# Redesigning a minibinder against an LprI domain protein

The target is a lysozyme inhibitor LprI N-terminal domain-containing protein from Betaproteobacteria, possibly just one domain of it.

Target sequence: MSAEFEYIAVDLDNDQKKLILKLASLWVRDEVTQADLNNNRKKWIRFRKYALSEVAGELAYYLNRSKNAYQSAYLDELIEHLEAYL

Starting binder: SAAEKKAEAERIEARVIGLPERIRNRLHRVHDLEAEIEAEGGKGPNTGEKKAEIAELKAIVAVLLTQNDTLIAQYEIVVAQYERELAEELAAAN

Predicted structure:
């Protein structure tokens, strides 16, 4: 069995899923990840490794431009959480 | 062979990585042009040219989004082929 192309399962709550769909939609367009992100009952969201990496980078783009302290703290924590799976 | 499918999947992946930034850069440009038109009340000397550029950028984005979706679909197909061929090769080597 090859692990090279396996999905990475990331623990995300529904608010985090909505934020990813809002800010990083271009990196989560594959059918599997889309289905997981849009299923309110699913907590473990499957990402391709390249996509998870790019989602983290996209959120960092918005973090660097955020003027809202609450949003900045939330993004920083979410990015760190995603990066821990990489 | 599985090795050939692995290389193909990696090539498709490399093509996918760059597309979202290209799409975002064009949408960012559209946003800037829309803000300029609003700031001039839709009556600036170059409003028509800005509107034409917006239309062109949106057309390019539509093409890039289709390309991105196509590459993602191709990637998933090739990865599935790789998994199947790898399993066959491992079974044959057993």
């Amino acid at each position: 069995m090859s692990a090279e192309f396996e999905y990475i399962a990331v623990d995300l709550d529904n608010d985090q899923k909505k934020l990813i769909l809002k800010l990083a939609s271009l990196w989560v367009r594959d059918e599997v990840t889309q289905a997981d992100l849009n299923n309110n009952r699913k907590k473990w969201i499957r990402f391709r490794k390249y996509a998870l990496s790019e989602v983290a980078g996209e959120l960092a783009y918005y973090l660097n431009r955020s003027k809202n302290a609450y949003q900045s703290a939330y993004l920083d924590e979410l990015i760190e959480h995603l990066e821990a799976y990489l | 062979s599985a090795a050939e499918k692995k290389a193909e999947a990696e090539r498709i992946e490399a093509r996918v990585i760059g597309l979202p930034e290209r799409i975002r850069n064009r949408l960012h440009r559209v946003h800037d042009l829309e803000a300029e038109i609003e700031a001039e009340g839709g009556k600036g000397p170059n409003t028509g040219e800005k509107k034409a550029e917006i239309a062109e950028l949106k057309a390019i984005v539509a093409v890039l989004l289709t390309q991105n979706d196509t590459l993602i679909a191709q990637y998933e197909i090739v990865v599935a082929q790789y998994e199947r061929e790898l399993a066959e090769e491992l079974a044959a080597a057993n």

The binder has 94 residues and meets the target with two helices. The first runs from the target's E4 and F5 past Y50, W27 and L26 to E58. The second also covers target F5 and Y50, and forms salt bridges from D69 to target R29 and from E76 to target R48.

Every structure and outcome here comes from computation, and nothing has been measured in an assay. Each variant is built from, and compared with, the best design so far, called the working design. Substitutions are always in the binder.

## E13A/I23F/Y75T

E13 rests against target Y50, I23 against target L26, and Y75 against target F5, R48 and Y50. Upon substitution, the complex is predicted to form far less readily, and no reliable pose emerges. Shrinking two neighbors of target Y50 while enlarging position 23 may spoil the fit, but the effects cannot be separated.

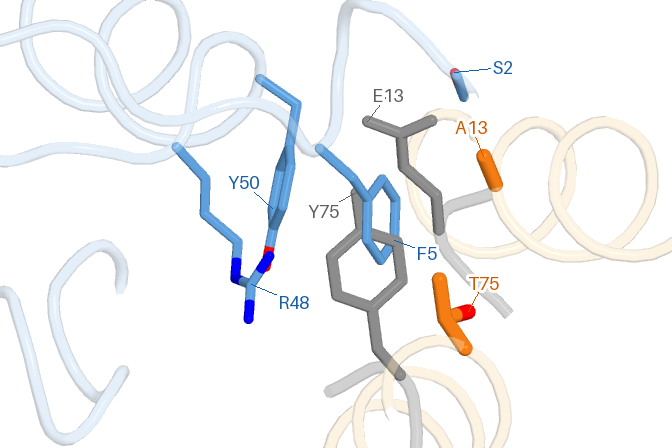
Y75T and E13A near target F5, R48 and Y50, with old side chains gray, new ones orange and target residues blue. Only one of the repeated predictions is pictured each time, with dashes for its possible hydrogen bonds; the text counts only contacts that most of the models share.

## R24F

R24 lies against target E58 and forms a salt bridge with it. Taken alone, R24F is predicted to bind less tightly than the working design. The ring touches target W27, E54 and E58, but the pose shifts and binder K6 loses target E4 and F5. Phenylalanine offers these glutamates neither charge nor a hydrogen bond, a likely cost.

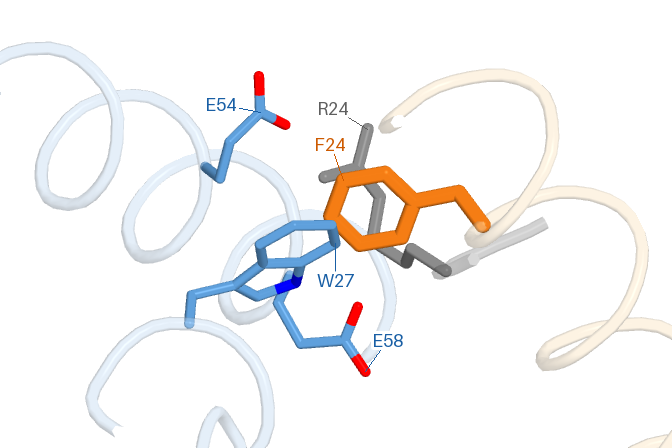
R24F by target W27, E54 and E58, with the old binder overlaid on the new pose.

## V16I/E83A

V16 touches target Y50, while E83 only grazes target S2 and F5. With both substitutions in place, the modelled target is engaged about as well as before, and the starting design stays. I16 keeps the Y50 contact and A83 makes no lasting one, so the interface changes little.

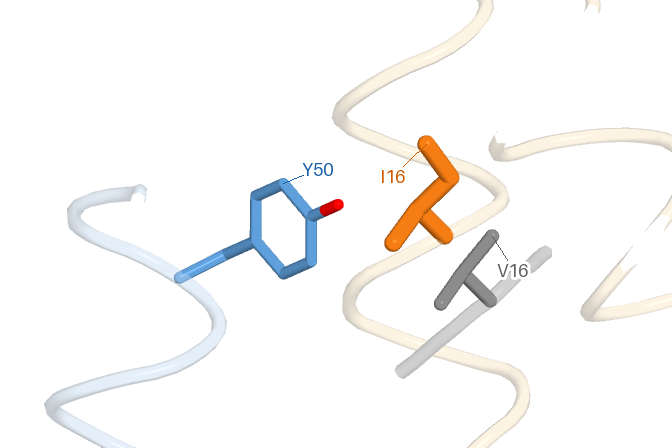
V16I beside target Y50.

## R24W/E83Q

This variant replaces the arginine paired with target E58 and the glutamate skimming target S2 and F5. Predicted affinity hardly moves, and neither substitution is kept. The pose shifts, with W24 against target W27, G57 and E58, while Q83 finds no partner. Unlike phenylalanine, tryptophan donates a hydrogen bond to target E54, which may offset the lost salt bridge.

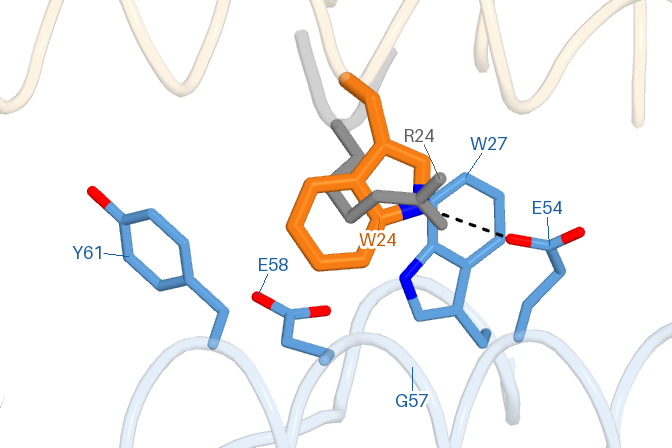
R24W near target W27, E54, G57 and E58, with the old binder overlaid on the new pose.

## E13D/R24H

E13 contacts target Y50, and R24 pairs with target E58. After this change the predicted interface is far less stable, with no dependable pose. Both replacements are shorter and histidine is mostly uncharged, so either may fall short of its partner.

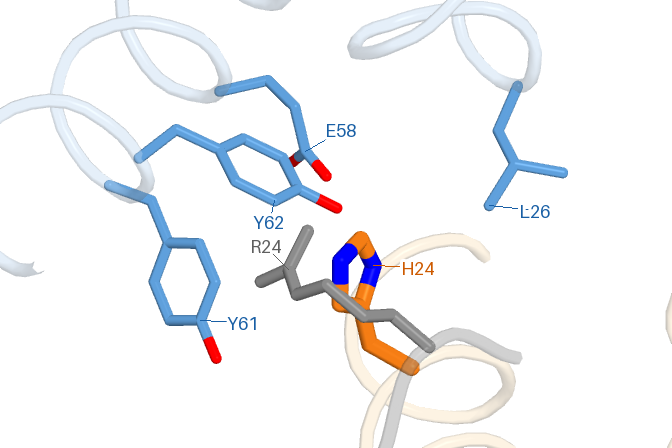
R24H near target L26, E58, Y61 and Y62, with the variant overlaid on the earlier pose.

## I17L/R24E

I17 brushes target W27 and E54, and R24 supplies a positive charge to target E58. Upon I17L/R24E, the complex is expected to form less readily, and the binder cannot be placed with confidence. A glutamate facing target glutamates suggests repulsion, though I17L may contribute.

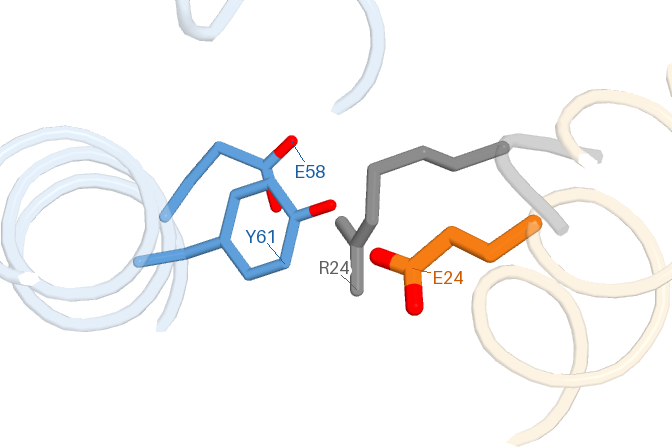
R24E near target E58 and Y61, with the variant overlaid on the earlier pose.

## E83H

E83 sits at the interface's edge, just reaching target S2 and F5. Taken alone, E83H is predicted to bind more tightly, and it becomes the working design.

H83 only grazes target E4, F5 and E6, and binder E10 no longer sits close to the like-charged target E4. Removing an acid here might help, but alanine and glutamine brought no gain in their paired variants. The contacts do not fully explain the improvement.

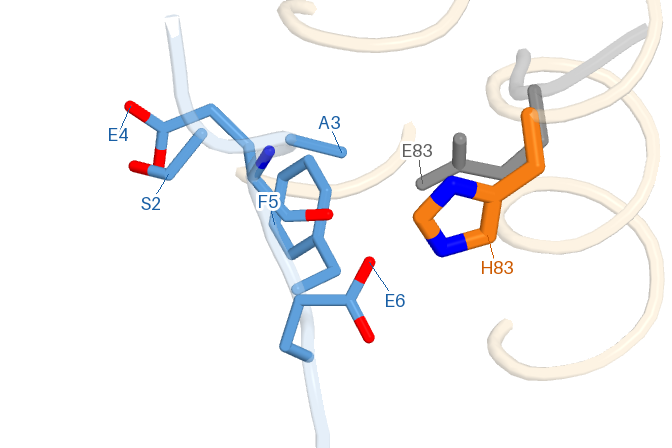
E83H beside target E4, F5 and E6.

## P20Q/H31Y

P20 leans on target W27, and H31 has no lasting contact. With P20Q/H31Y in place, the modelled target is engaged far better, and both substitutions carry forward.

Q20 touches target W27 and E54 and hydrogen-bonds to the backbone of target Y50. Y31 lies against target Y61 and hydrogen-bonds to target E58. Binder I23 also moves from target L26 to W27. Both new side chains plausibly help by carrying a polar group farther across the gap, and removing proline may steady the helix. The credit belongs to the pair.

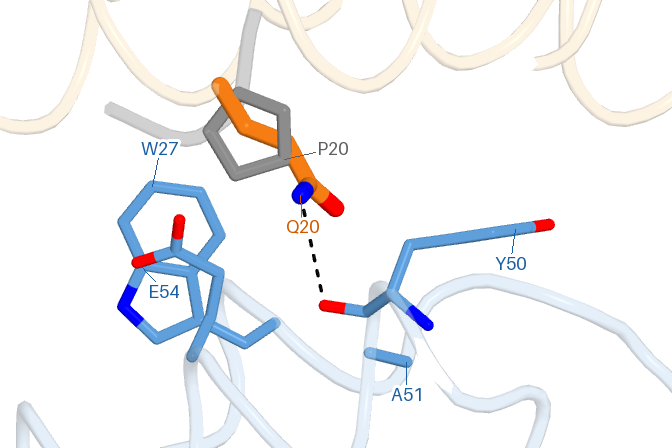
P20Q by target W27, Y50 and E54, with the old binder overlaid on the new pose.

## Q20R/P45E

Q20 contacts target W27, E54 and the Y50 backbone, while P45 lies in a loop with no steady target contact. Under these substitutions, predicted affinity falls sharply and no trustworthy pose remains. Arginine may be too long for glutamine's site despite the nearby acid, or losing proline may loosen the loop.

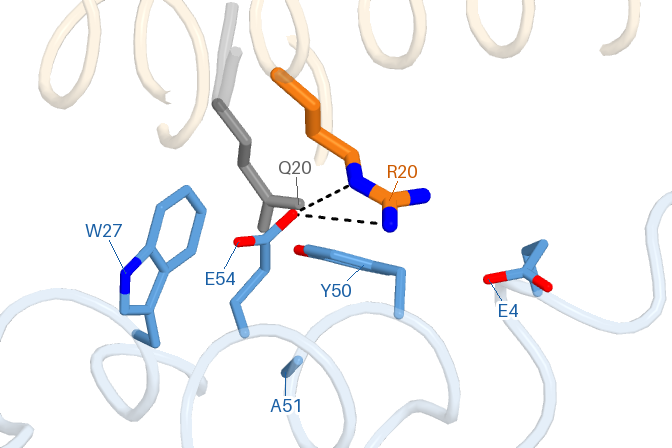
Q20R near target W27, Y50 and E54.

## E13A/Q20N/Y75F

All three original residues touch target Y50: E13 by packing, Q20 through the backbone hydrogen bond, and Y75 while also contacting target F5 and R48. The resulting interface is predicted to be less stable.

None of the replacements holds Y50. A13 just reaches target F5, F75 keeps target F5 and R48, and the shorter N20 hydrogen-bonds to target E54 instead. Binder R24 loses its salt bridge, by now made with target E54, and Y31 loses its bond to target E58. The weakened grip around Y50 is a plausible cause.

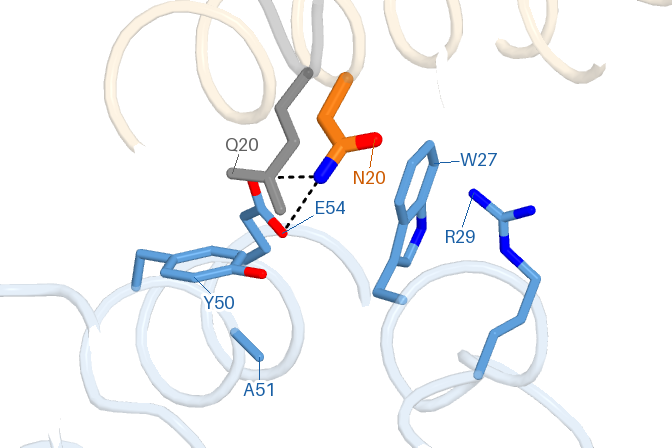
Q20N beside target W27, Y50 and E54.

## R24L/E38R/E76D

R24 touches target W27 and pairs with target E54, while E38 has no steady partner. E76 hydrogen-bonds to target Y7 and pairs with target R48, close to the like-charged target D30. Upon substitution, the modelled complex forms far less readily.

L24 contacts target L26 and W27 but cannot form a salt bridge, and R38 stays unengaged. D76 keeps R48 but loses Y7, and binder Q20 loses its backbone bond. The missing polar links probably outweigh the new hydrophobic contact.

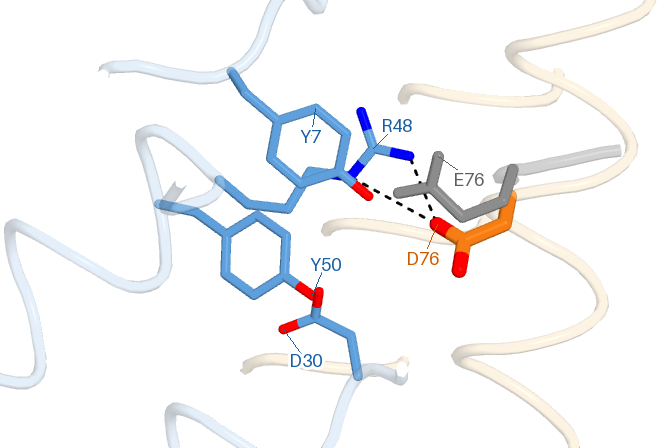
E76D near target Y7, D30 and R48.

## V16I/I72T/Y75F

V16 touches target Y50, I72 touches target D30 and Y50, and Y75 lies against target F5, R48 and Y50. This variant is predicted to bind more tightly, and it becomes the working design.

All three replacements contact Y50, and F75 also retains F5 and R48, so the tyrosine hydroxyl appears dispensable. T72 drops the D30 contact, and binder L90 reaches target M1. Withdrawing a hydrophobic side chain from an aspartate may help, but no substitution is isolated.

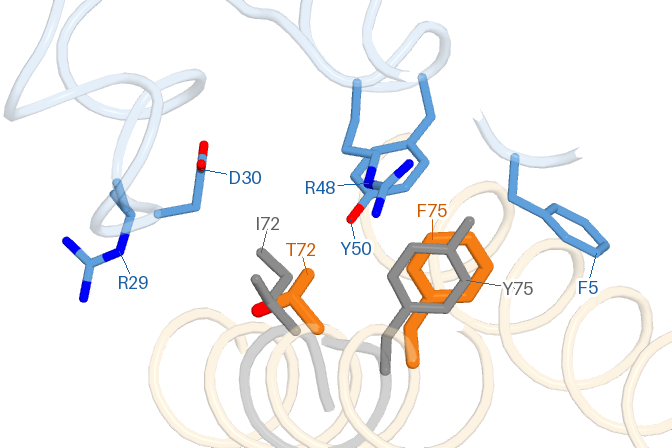
Y75F and I72T among target F5, D30, R48 and Y50.

## E10V/Y31H/E76Y

E10 rests on target F5, Y31 contacts target E58 and Y61, and E76 links target Y7 and R48. With E10V/Y31H/E76Y in place, the target is predicted to be engaged far worse.

V10 only skims target E4 and F5. H31 touches target Y61 and Y62 without bonding to E58, and Y76 trades its partners for a hydrogen bond to target D30. Binder E13 picks up target R48, but I16 and Q20 lose their holds on target Y50. Several anchors go together, which likely explains the large drop.

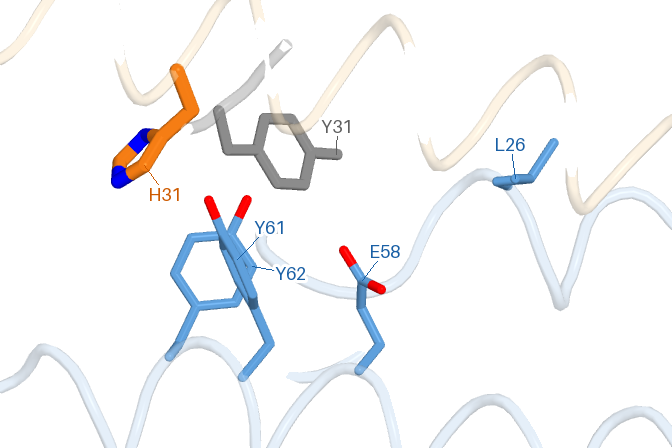
Y31H near target E58, Y61 and Y62.

## K6N/R24E/Y31G

K6 pairs with target E4 and touches target F5. R24 contacts target W27 and E54, and Y31 contacts target E58 and Y61. Under this combination, computed affinity drops steeply and no credible pose is found. Each substitution removes a partner for a target glutamate, while glutamate at 24 may add repulsion and glycine may weaken the helix.

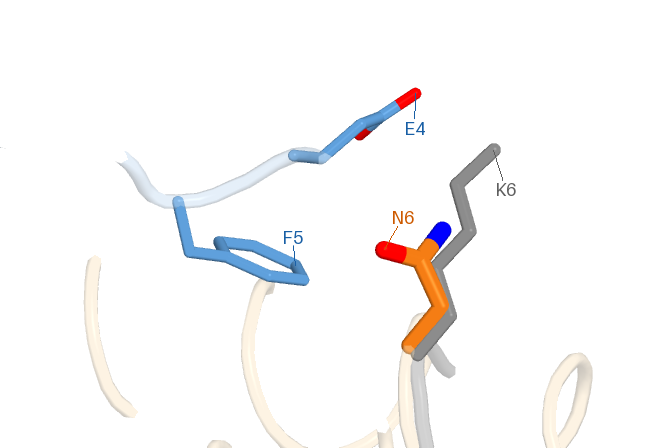
K6N by target E4 and F5, with the variant overlaid on the earlier pose.

## Q20Y/D32E

Q20 sits among target W27, Y50 and E54, bonded to the Y50 backbone. D32 hydrogen-bonds to target Y61 and forms a salt bridge with target R65. The modelled interface after Q20Y/D32E is less stable.

Y20 keeps the same neighbors but not the hydrogen bond, E32 makes no steady contact, and binder T72 and F75 lose target Y50. The bulkier ring may be disturbing the fit around Y50, though D32E could share the cost.

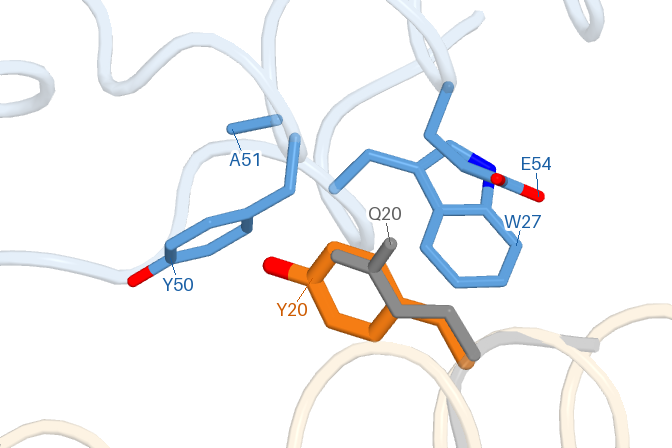
Q20Y among target W27, Y50 and E54.

## D32T/L90M

D32 links target Y61 and R65, and L90 touches target M1. Upon D32T/L90M, the complex is predicted to form about as readily, so the working design stays. T32 loses both partners, M90 barely reaches M1, and binder H28 loses a hydrogen bond to target E58. These contacts seem to add little, perhaps because they are exposed to water.

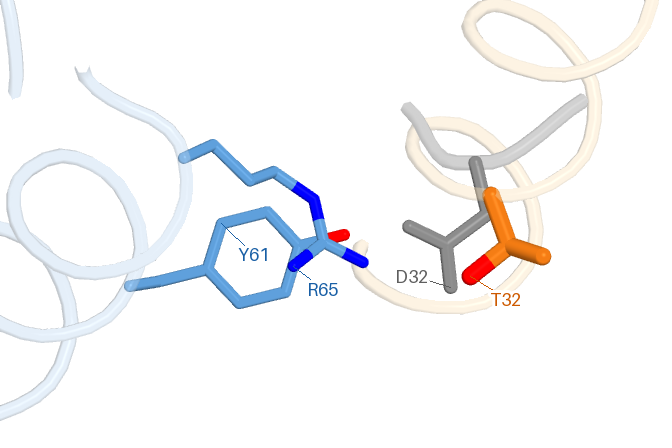
D32T near target Y61 and R65.

## L86Q/L90F

L86 grazes target M1 and A3, and L90 rests against target M1. This variant is expected to bind about as tightly as the working design, and it is not adopted. Q86 brushes target M1 and S2, and F90 only skims M1. The target's N-terminal tip appears to offer little grip.

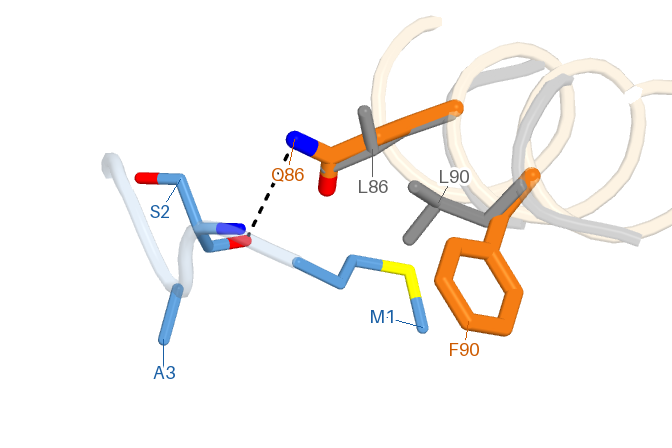
L86Q and L90F beside target M1, S2 and A3.

## Y31N/F75K/E76D

Y31 contacts target E58 and Y61, F75 lies against target F5, R48 and Y50, and E76 links target Y7 and R48. With these substitutions in place, the modelled target is engaged far worse.

N31 hydrogen-bonds to Y61 but loses E58. K75 makes no lasting contact, and D76 is left near the like-charged target D30 without its former partners. Binder E13, I16 and Q20 also lose their holds on target Y50. Lysine probably suits an aromatic site beside an arginine poorly, although all three changes may matter.

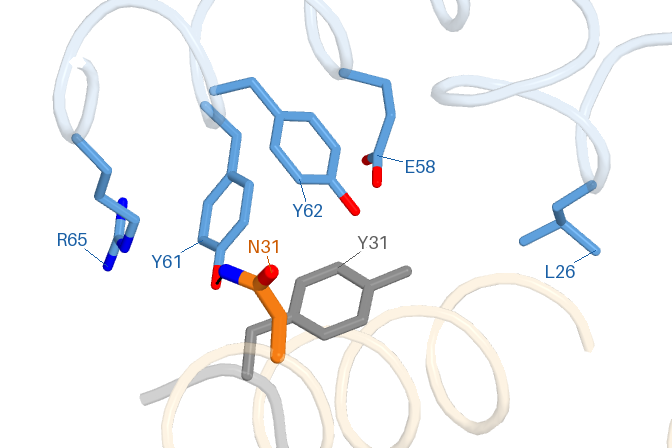
Y31N near target E58, Y61 and R65.

## The final design

The best design overall carries V16I/P20Q/H31Y/I72T/Y75F/E83H. It is predicted to bind far better than the starting design, with a confidently modelled interface.

Final sequence: SAAEKKAEAERIEARIIGLQERIRNRLHRVYDLEAEIEAEGGKGPNTGEKKAEIAELKAIVAVLLTQNDTLTAQFEIVVAQYHRELAEELAAAN

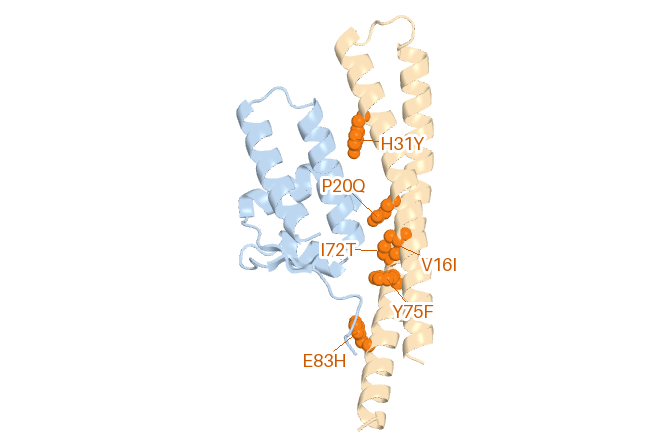
The final complex, with the target pale blue, the binder pale orange and the side chains that differ from the start as orange spheres.

## What this target wants

The predictions favor a binder that surrounds target Y50 and covers target F5. Binder E13, I16, I17 and T72 contact Y50, while an uncharged aromatic ring at 75 spans both residues. Glutamine is the favored residue at 20, where it reaches the Y50 backbone. Variants with asparagine, arginine or tyrosine there all fare worse, although each carries other substitutions.

Target E54 and E58 appear to want positive charge or hydrogen-bond donors with enough reach, supplied by arginine at 24 and tyrosine at 31. On the second helix, the predictions favor glutamate at 76, long enough to link target Y7 and R48, and histidine at 83 beside target E4. The salt bridges from K6 to target E4 and from D69 to target R29 persist in the final design, but neither is tested alone.

The predictions argue against phenylalanine at 24 and, from combined variants, against an acid at 24, shorter side chains at 13, 31 and 76, and threonine or lysine at 75. Positions 86 and 90 look tolerant, as does threonine at 32, so changes there seem less consequential than those around target Y50 and the neighboring glutamates.